A binder for this site on a bacterial HicA family toxin, part of a type II toxin-antitoxin system, faces a mixed surface. Aromatic and aliphatic side chains lie among lysines, arginines and glutamates, and covering the former means accommodating the charges of the latter.

Target sequence: MGNKEYPANKSYTQEEFRKIAEELGWTVSKARGKGSHYFASKEGEKGFPIPQKLKKGLQESIKKRLGLK

Starting binder, a 124-residue nanobody (VHH): EVQLLESGGGEVQPGGSLRLSCAASGFTVSSSLMSWYRQAPGKQREWVSTILPDGSLYYAESVKGRFTISRDNAKNTLYLQMSSLRAEDTAVYYCAKDADDDWWSHAASGFDYWGQGTLVTVKP

The predicted pose of the binder on its target:
Amino acid sequence: MGNKEYPANKSYTQEEFRKIAEELGWTVSKARGKGSHYFASKEGEKGFPIPQKLKKGLQESIKKRLGLK
Amino acid sequence: EVQLLESGGGEVQPGGSLRLSCAASGFTVSSSLMSWYRQAPGKQREWVSTILPDGSLYYAESVKGRFTISRDNAKNTLYLQMSSLRAEDTAVYYCAKDADDDWWSHAASGFDYWGQGTLVTVKP
């Protein structure tokens, strides 16, 4: 279910995606150790990483996973 | 070609330990996003743990501190060491490989791969 407060045509940082994911019911985990990615999980859904460096294609993929597109 | 074979499940008392194994063929475990999921009867499948190619480790809050994901590159095998087991850990545990090595494009072009699962039962 998308959140209308988060437009699909905007680019988001890693921290912004974390906040969006949490607001949409995902749990966001940090790496144990030295990893820079976050990992988003939600019951019944496949989990996915949220990288620190977000190329345009990754932005769009994460938006789709979160239901913003 | 891609095959994932889980083993190591069984019955255990609360507080006990088990080590799950996932023997992989048709791809290289260390180059893939590898995960464990579990599904209890009547519930949706839930994420347990993930290891990334760069070695980063992630755990669901419910298992953090009790479960350890690891891999053995020489044996091409993924592991889940489970300790301090509780009744709520009872589930079929699945090993999973992401279809793409860039782990977020798979829905458009590929399939995730799953094993048949191994049952873990923690008795009251």
């Amino acid at each position: 279910m998308g959140n209308k407060e988060y437009p699909a045509n905007k680019s988001y940082t890693q921290e912004e995606f974390r906040k969006i994911a949490e607001e949409l019911g995902w749990t966001v985990s940090k790496a144990r150790g030295k990893g820079s990615h976050y990992f988003a999980s939600k019951e019944g859904e496949k989990g996915f990483p949220i990288p620190q460096k977000l190329k345009k294609g990754l932005q769009e993929s994460i938006k789709k996973r979160l239901g913003l597109k | 070609e891609v095959q994932l074979l889980e083993s190591g499940g069984g019955e255990v008392q609360p507080g006990g330990s088990l080590r799950l194994s996932c023997a992989a063929s048709g791809f290289t475990v260390s180059s893939s996003l590898m995960s464990w999921y579990r599904q209890a009867p009547g519930k949706q499948r839930e994420w347990v743990s993930t290891i990334l190619p760069d070695g980063s480790l992630y755990y669901a809050e419910s298992v953090k501190g009790r479960f350890t994901i690891s891999r053995d590159n020489a044996k091409n095998t993924l592991y889940l060491q489970m300790s301090s087991l509780r009744a709520e850990d009872t589930a079929v545990y699945y090993c999973a490989k992401d279809a793409d090595d860039d782990w977020w494009s798979h829905a458009a072009s590929g399939f995730d791969y799953w094993g048949q699962g191994t049952l873990v039962t923690v008795k009251p």

Residues are numbered sequentially along each chain, not by an antibody scheme. However plausible, the structures and binding effects described here are computed, not measured. Each design is made from and compared with the reference, the best sequence up to that point, which is initially the starting binder.

## Design 1: W104E

For the W104E variant, predicted affinity for the target rises relative to the starting binder. In CDR3, Trp104 lies against target Pro49, Pro51 and Leu58, whereas Glu104 only grazes target His37 and Leu58. The neighbouring binder Trp103 gains contact with that histidine. A smaller, polar residue may let Trp103 settle better, though the contacts of Glu104 itself do not explain the gain. This design becomes the reference.

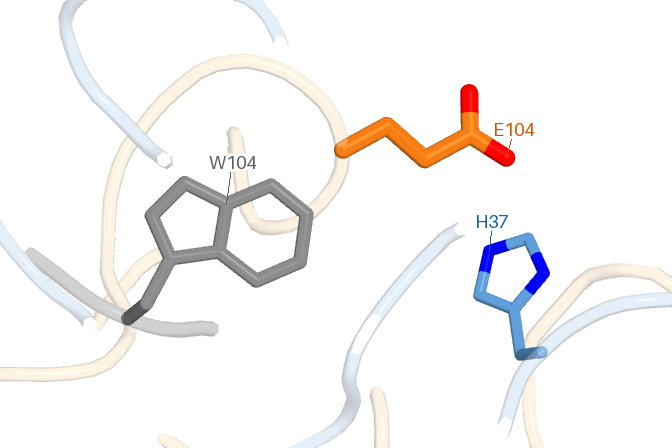
W104E near target His37, with the old binder laid onto the new pose, the old side chain in gray, the new one in orange and the target's residue in blue. Each close-up shows one of several predicted models, with close polar atoms joined by dashes; some don't hold up in repeat predictions, and the text doesn't count them.

## Design 2: A108L

Binding-wise, the A108L variant is predicted to be essentially unchanged. Ala108 in CDR3 scarcely reaches target Lys46 and Arg65. Leucine rests on target Phe48 and Pro49 and makes a backbone hydrogen bond to target Ser61, while binder Glu104 gains a hydrogen bond to target His37. The added contacts bring no evident benefit, and the reference stays.

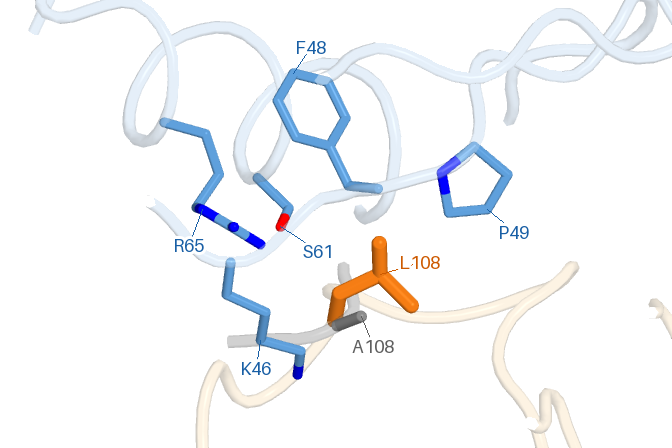
A108L with target Lys46, Phe48, Pro49, Ser61 and Arg65.

## Design 3: L57D+S105D

As a result of L57D+S105D, a great deal of predicted affinity is gained. In CDR2, Asp57 keeps the leucine's backbone hydrogen bond with target Arg32 and adds packing and a salt bridge there. In CDR3, Asp105 keeps the serine's backbone hydrogen bond with target Leu58 and forms a salt bridge with target Lys55. Binder Trp47 also picks up target Ser29. Matching basic residues with carboxylates is the likely cause, although the two contributions cannot be separated. Both replacements are carried forward.

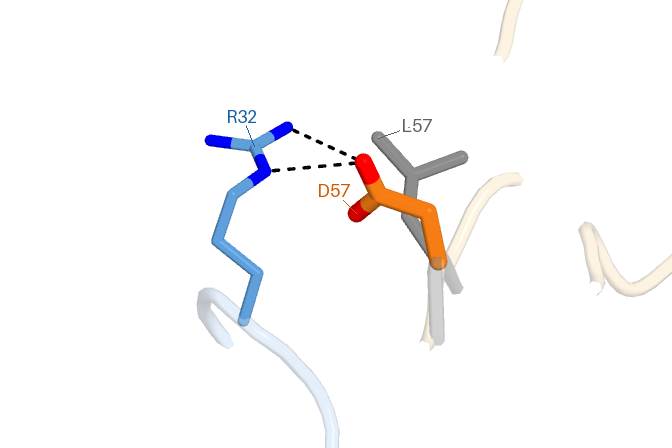
L57D beside target Arg32.

## Design 4: D98Y+A107F

The D98Y+A107F variant may well bind about as tightly as the reference, according to the prediction. Both positions are in CDR3. Tyr98 trades the aspartate's salt bridge with target Lys46 for contact with target Pro49 and a hydrogen bond to target Arg65. Phe107 keeps the alanine's contacts with target Phe48, Ser61 and Ile62, extends to Leu58 and Arg65, and adds a backbone hydrogen bond to Ser61. Gains and losses may cancel, and neither replacement is kept.

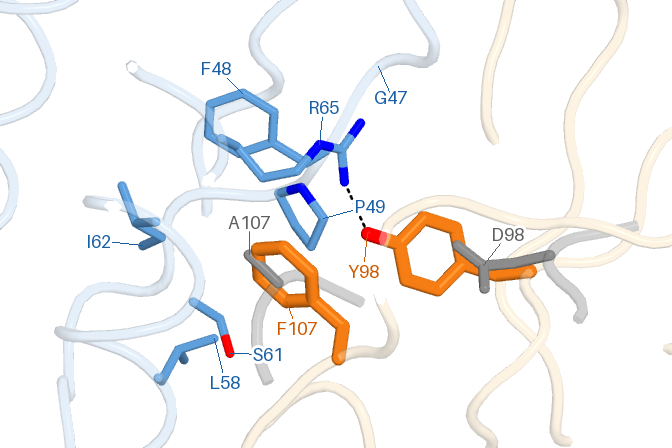
D98Y+A107F with target Phe48, Pro49, Leu58, Ser61, Ile62 and Arg65.

## Design 5: Y58T+D98E

For the Y58T+D98E variant, computed affinity falls far below the reference, and no reliable binding pose emerges. In the reference, CDR2 Tyr58 sits against target Lys30, Ala31, His37, Tyr38 and Phe39 and hydrogen-bonds to the His37 backbone. Threonine is probably too short to fill that space, while the longer Glu98 in CDR3 could disturb the salt bridge with target Lys46. The pair is dropped.

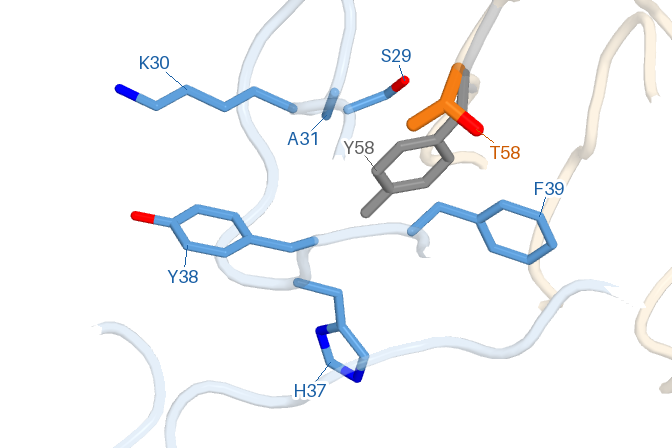
Y58T laid onto the earlier design's pose, with target Lys30, Ala31, His37, Tyr38 and Phe39.

## Design 6: T50M+E104L

Predicted binding of the T50M+E104L variant is severely impaired, and the complex cannot be modelled with confidence. Thr50 in CDR2 normally meets target Phe39, where methionine may be too long. Leu104 puts a hydrophobic side chain back where glutamate only skims target His37 and Leu58. Either could be responsible, and the reference stands.

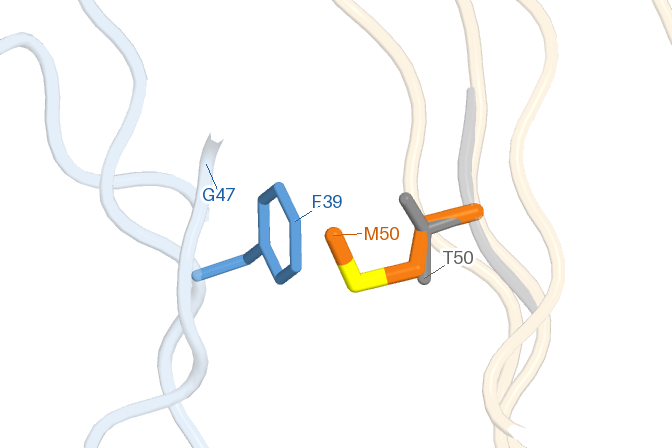
T50M laid onto the earlier design's pose, with target Phe39 and Gly47.

## Design 7: Y59I+A108S

As a result of Y59I+A108S, predicted affinity drops. Tyr59 in CDR2 leans on target Arg32, whereas isoleucine leaves it and only brushes target Ser29. In CDR3, Ser108 turns the alanine's faint contact with target Lys46 into a hydrogen bond. Aromatic rings pair well with the flat guanidinium group of arginine, so that loss plausibly outweighs the new bond. Neither replacement is retained.

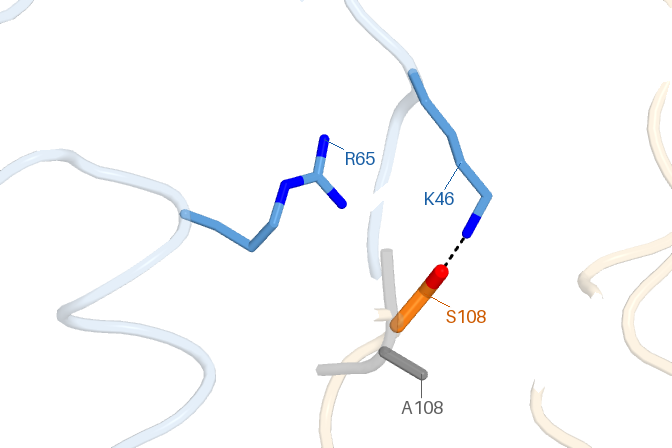
A108S with target Lys46 and Arg65.

## Design 8: Y59K+H106Y

The Y59K+H106Y variant is expected to bind far less tightly than the reference, and its placement is uncertain. Lys59 would set a positive charge where the tyrosine ring meets target Arg32, inviting repulsion. His106 in CDR3 lightly contacts Gly57, Leu58 and Ser61 on a target helix, where tyrosine may not fit. The reference is unchanged.

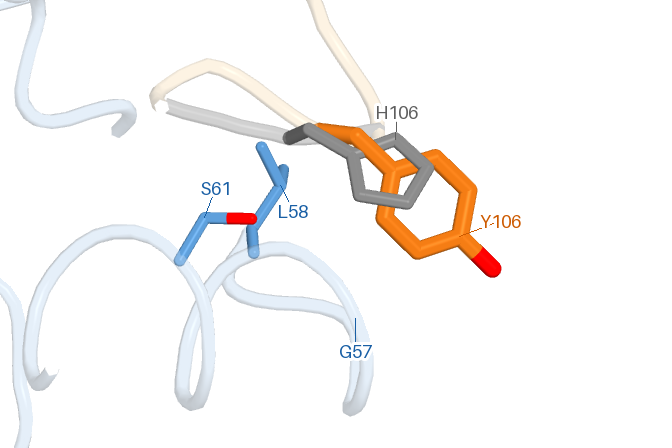
H106Y with target Gly57, Leu58 and Ser61.

## Design 9: S56L+W103F

For the S56L+W103F variant, predicted affinity falls steeply, with no dependable pose to inspect. Ser56 in CDR2 lies just within reach of target Ala31 and Gly35, so leucine might crowd that loop. Trp103 in CDR3 spans target His37 and Pro49, which the smaller phenylalanine may fail to do. Both replacements are set aside.

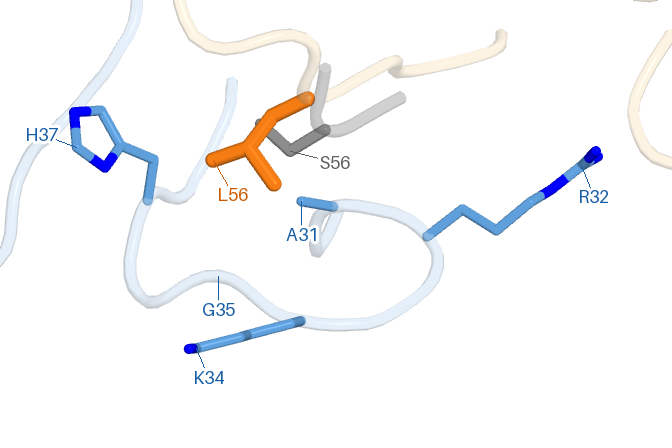
S56L with target Ala31, Arg32, Lys34, Gly35 and His37.

## Design 10: E104N+D112G

Binding-wise, the E104N+D112G variant is modelled as about unchanged. Asn104, like the glutamate, makes only marginal contact with target Leu58. Further along CDR3, Gly112 gives up the aspartate's packing and salt bridge with target Lys46, while binder framework Tyr37 gains contact with that lysine. Neither acidic side chain appears essential here, but the pair is not adopted.

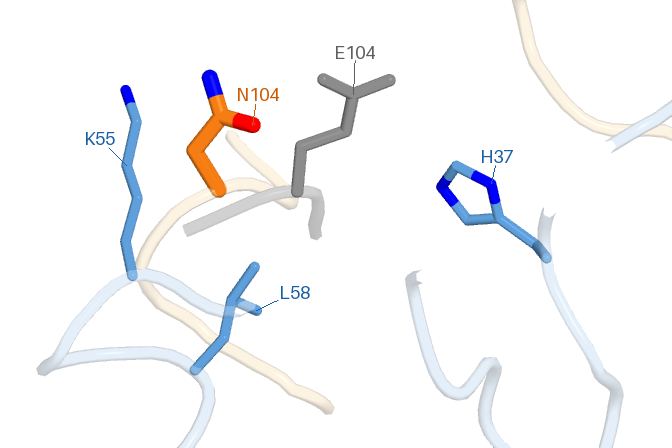
E104N with target His37, Lys55 and Leu58.

## Design 11: Y59R+G110D

As a result of Y59R+G110D, much predicted affinity is lost. Arg59 lies against target Arg32, as the tyrosine does, and hydrogen-bonds to the backbone of target Lys30, but it brings two positive charges together. In CDR3, Asp110 exchanges the glycine's backbone hydrogen bond to target Lys46 for salt bridges with target Lys64 and Arg65, and binder Ser109 takes over the lost bond. Repulsion, or the loss of glycine's backbone freedom, may outweigh the new bridges. The reference stays.

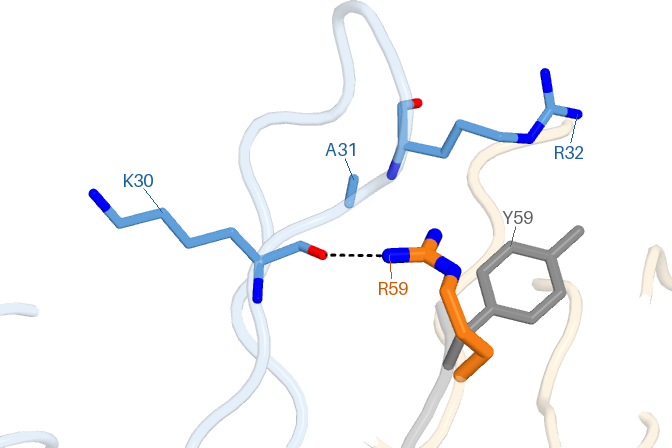
Y59R with target Lys30, Ala31 and Arg32.

## Design 12: D57W+Y58L

By prediction, the D57W+Y58L variant may well bind far less tightly than the reference, and it has no trustworthy pose. Tryptophan cannot reproduce the salt bridge from Asp57 to target Arg32. Leucine lacks both the ring that Tyr58 sets against the target and the hydroxyl for bonding to the target's His37 backbone. Two adjacent CDR2 anchors are probably weakened at once, and the pair is discarded.

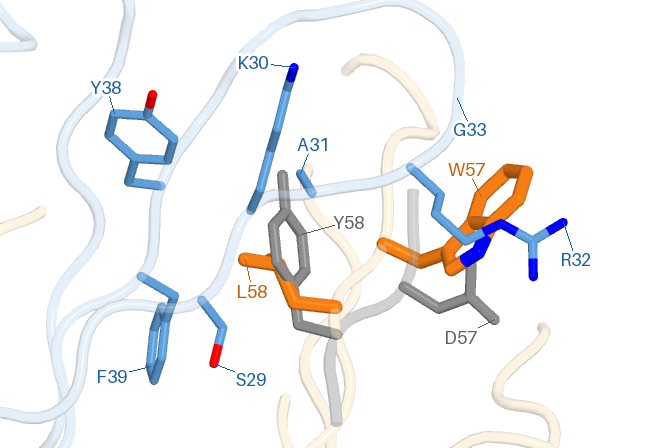
D57W+Y58L with target Lys30, Ala31, Arg32, Tyr38 and Phe39.

## Design 13: Y58F+A107G

For the Y58F+A107G variant, computed affinity falls relative to the reference. Phe58 preserves the tyrosine's packing but loses its hydrogen bond to the backbone of target His37, although binder Asp54 gains a bond to that histidine. Gly107 gives up the alanine's packing against target Phe48, Ser61 and Ile62, and barely reaches Leu58 and Ser61. The missing hydroxyl, the missing methyl or both may matter. Neither replacement is kept.

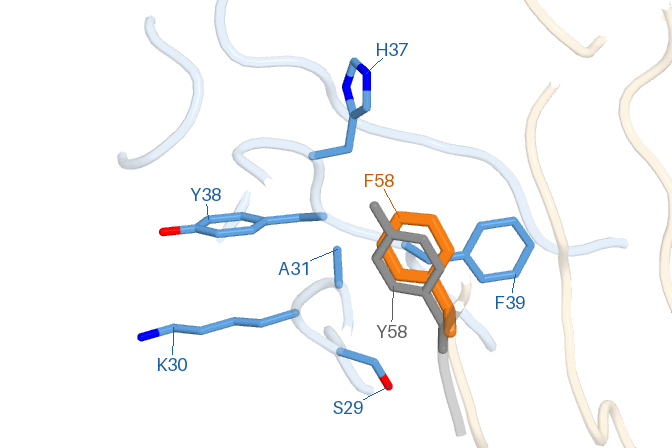
Y58F with target Lys30, Ala31, His37, Tyr38 and Phe39.

## Design 14: A108L+D112I

Predicted binding of the A108L+D112I variant is improved. Where Ala108 hardly engages the target, Leu108 packs against target Leu58 and Ser61, with a backbone hydrogen bond to the serine. Ile112 stays against target Lys46 without the aspartate's salt bridge. Binder Asp98 also loses its bridge to that lysine, while binder Glu104 gains a hydrogen bond to target His37.

Nonpolar contact with the helix and with the lysine's hydrocarbon stem may more than repay the lost charge pairs. A108L is neutral on an earlier reference and D112I is not tested alone, so the credit goes to the combination, which becomes the reference.

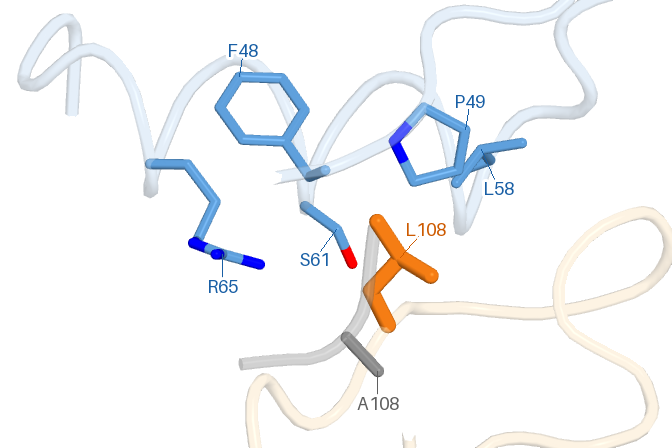
A108L with target Phe48, Pro49, Leu58, Ser61 and Arg65.

## Design 15: Y58Q

As a result of Y58Q, predicted affinity drops sharply, and the binder finds no convincing pose. This single replacement isolates the importance of Tyr58 in CDR2. Glutamine can form hydrogen bonds, but it presumably cannot stand in for a rigid ring lying among target Lys30, Ala31, His37, Tyr38 and Phe39. Tyrosine is retained.

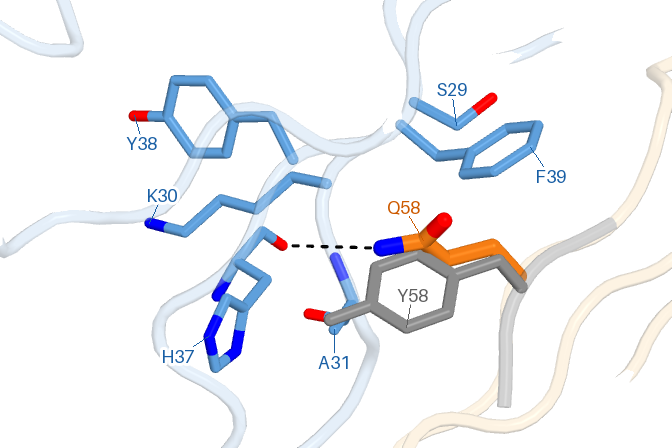
Y58Q with target Lys30, Ala31, His37, Tyr38 and Phe39.

## Design 16: Y58D+G110Q

The Y58D+G110Q variant is expected to bind far less tightly than the reference, and its bound geometry is unresolved. Asp58 removes the CDR2 ring and may bury a charge in its place. Gln110 could disturb the backbone hydrogen bond from CDR3 Gly110 to target Lys46, though losing the tyrosine may be enough to explain the result. The reference holds.

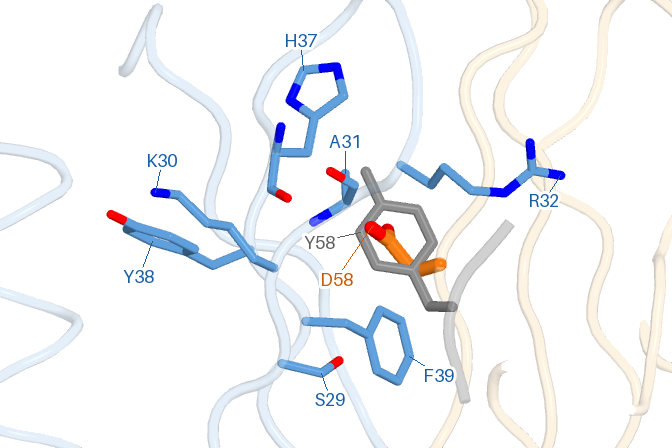
Y58D with target Lys30, Ala31, Arg32, His37, Tyr38 and Phe39.

## The resulting binder

Design 14 is the best overall, carrying L57D+W104E+S105D+A108L+D112I. It is predicted to bind far better than the starting binder, and its interface is modelled with confidence.

Final sequence: EVQLLESGGGEVQPGGSLRLSCAASGFTVSSSLMSWYRQAPGKQREWVSTILPDGSDYYAESVKGRFTISRDNAKNTLYLQMSSLRAEDTAVYYCAKDADDDWEDHALSGFIYWGQGTLVTVKP

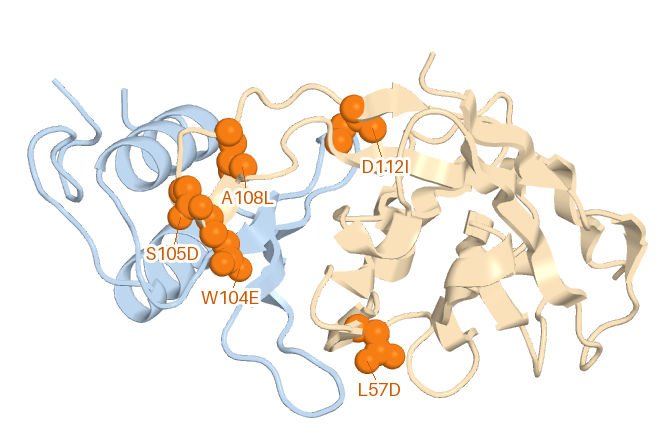
The whole final complex, with the target in pale blue, the binder in pale orange and the side chains that differ from the start as orange spheres.

## What the target wants

The predictions favor an aromatic core accompanied by well-placed carboxylates. In CDR2, Tyr58 supplies a ring and a hydroxyl around target His37, while Asp57 and Tyr59 engage target Arg32. Binder Leu33, Trp47 and Thr50 cover target Phe39, and framework Tyr37 and Arg45 hydrogen-bond to the target backbone.

In CDR3, the favored arrangement has Trp103 across target His37, Pro49 and Pro51, a polar residue at 104, and Asp105 paired with target Lys55. It also includes aliphatic side chains at 108 and 112 together, with Gly110 bonding through its backbone to target Lys46. Most of these preferences come from paired replacements, so they are less certain individually.

The predictions argue most clearly against replacing binder Tyr58, since every variant that does so fares worse. They also suggest avoiding positive charge at binder position 59 and hydrophobic bulk at 104. Extra contacts or salt bridges do not reliably raise predicted affinity: charge pairing is favored at target Arg32 and Lys55, but appears dispensable at target Lys46.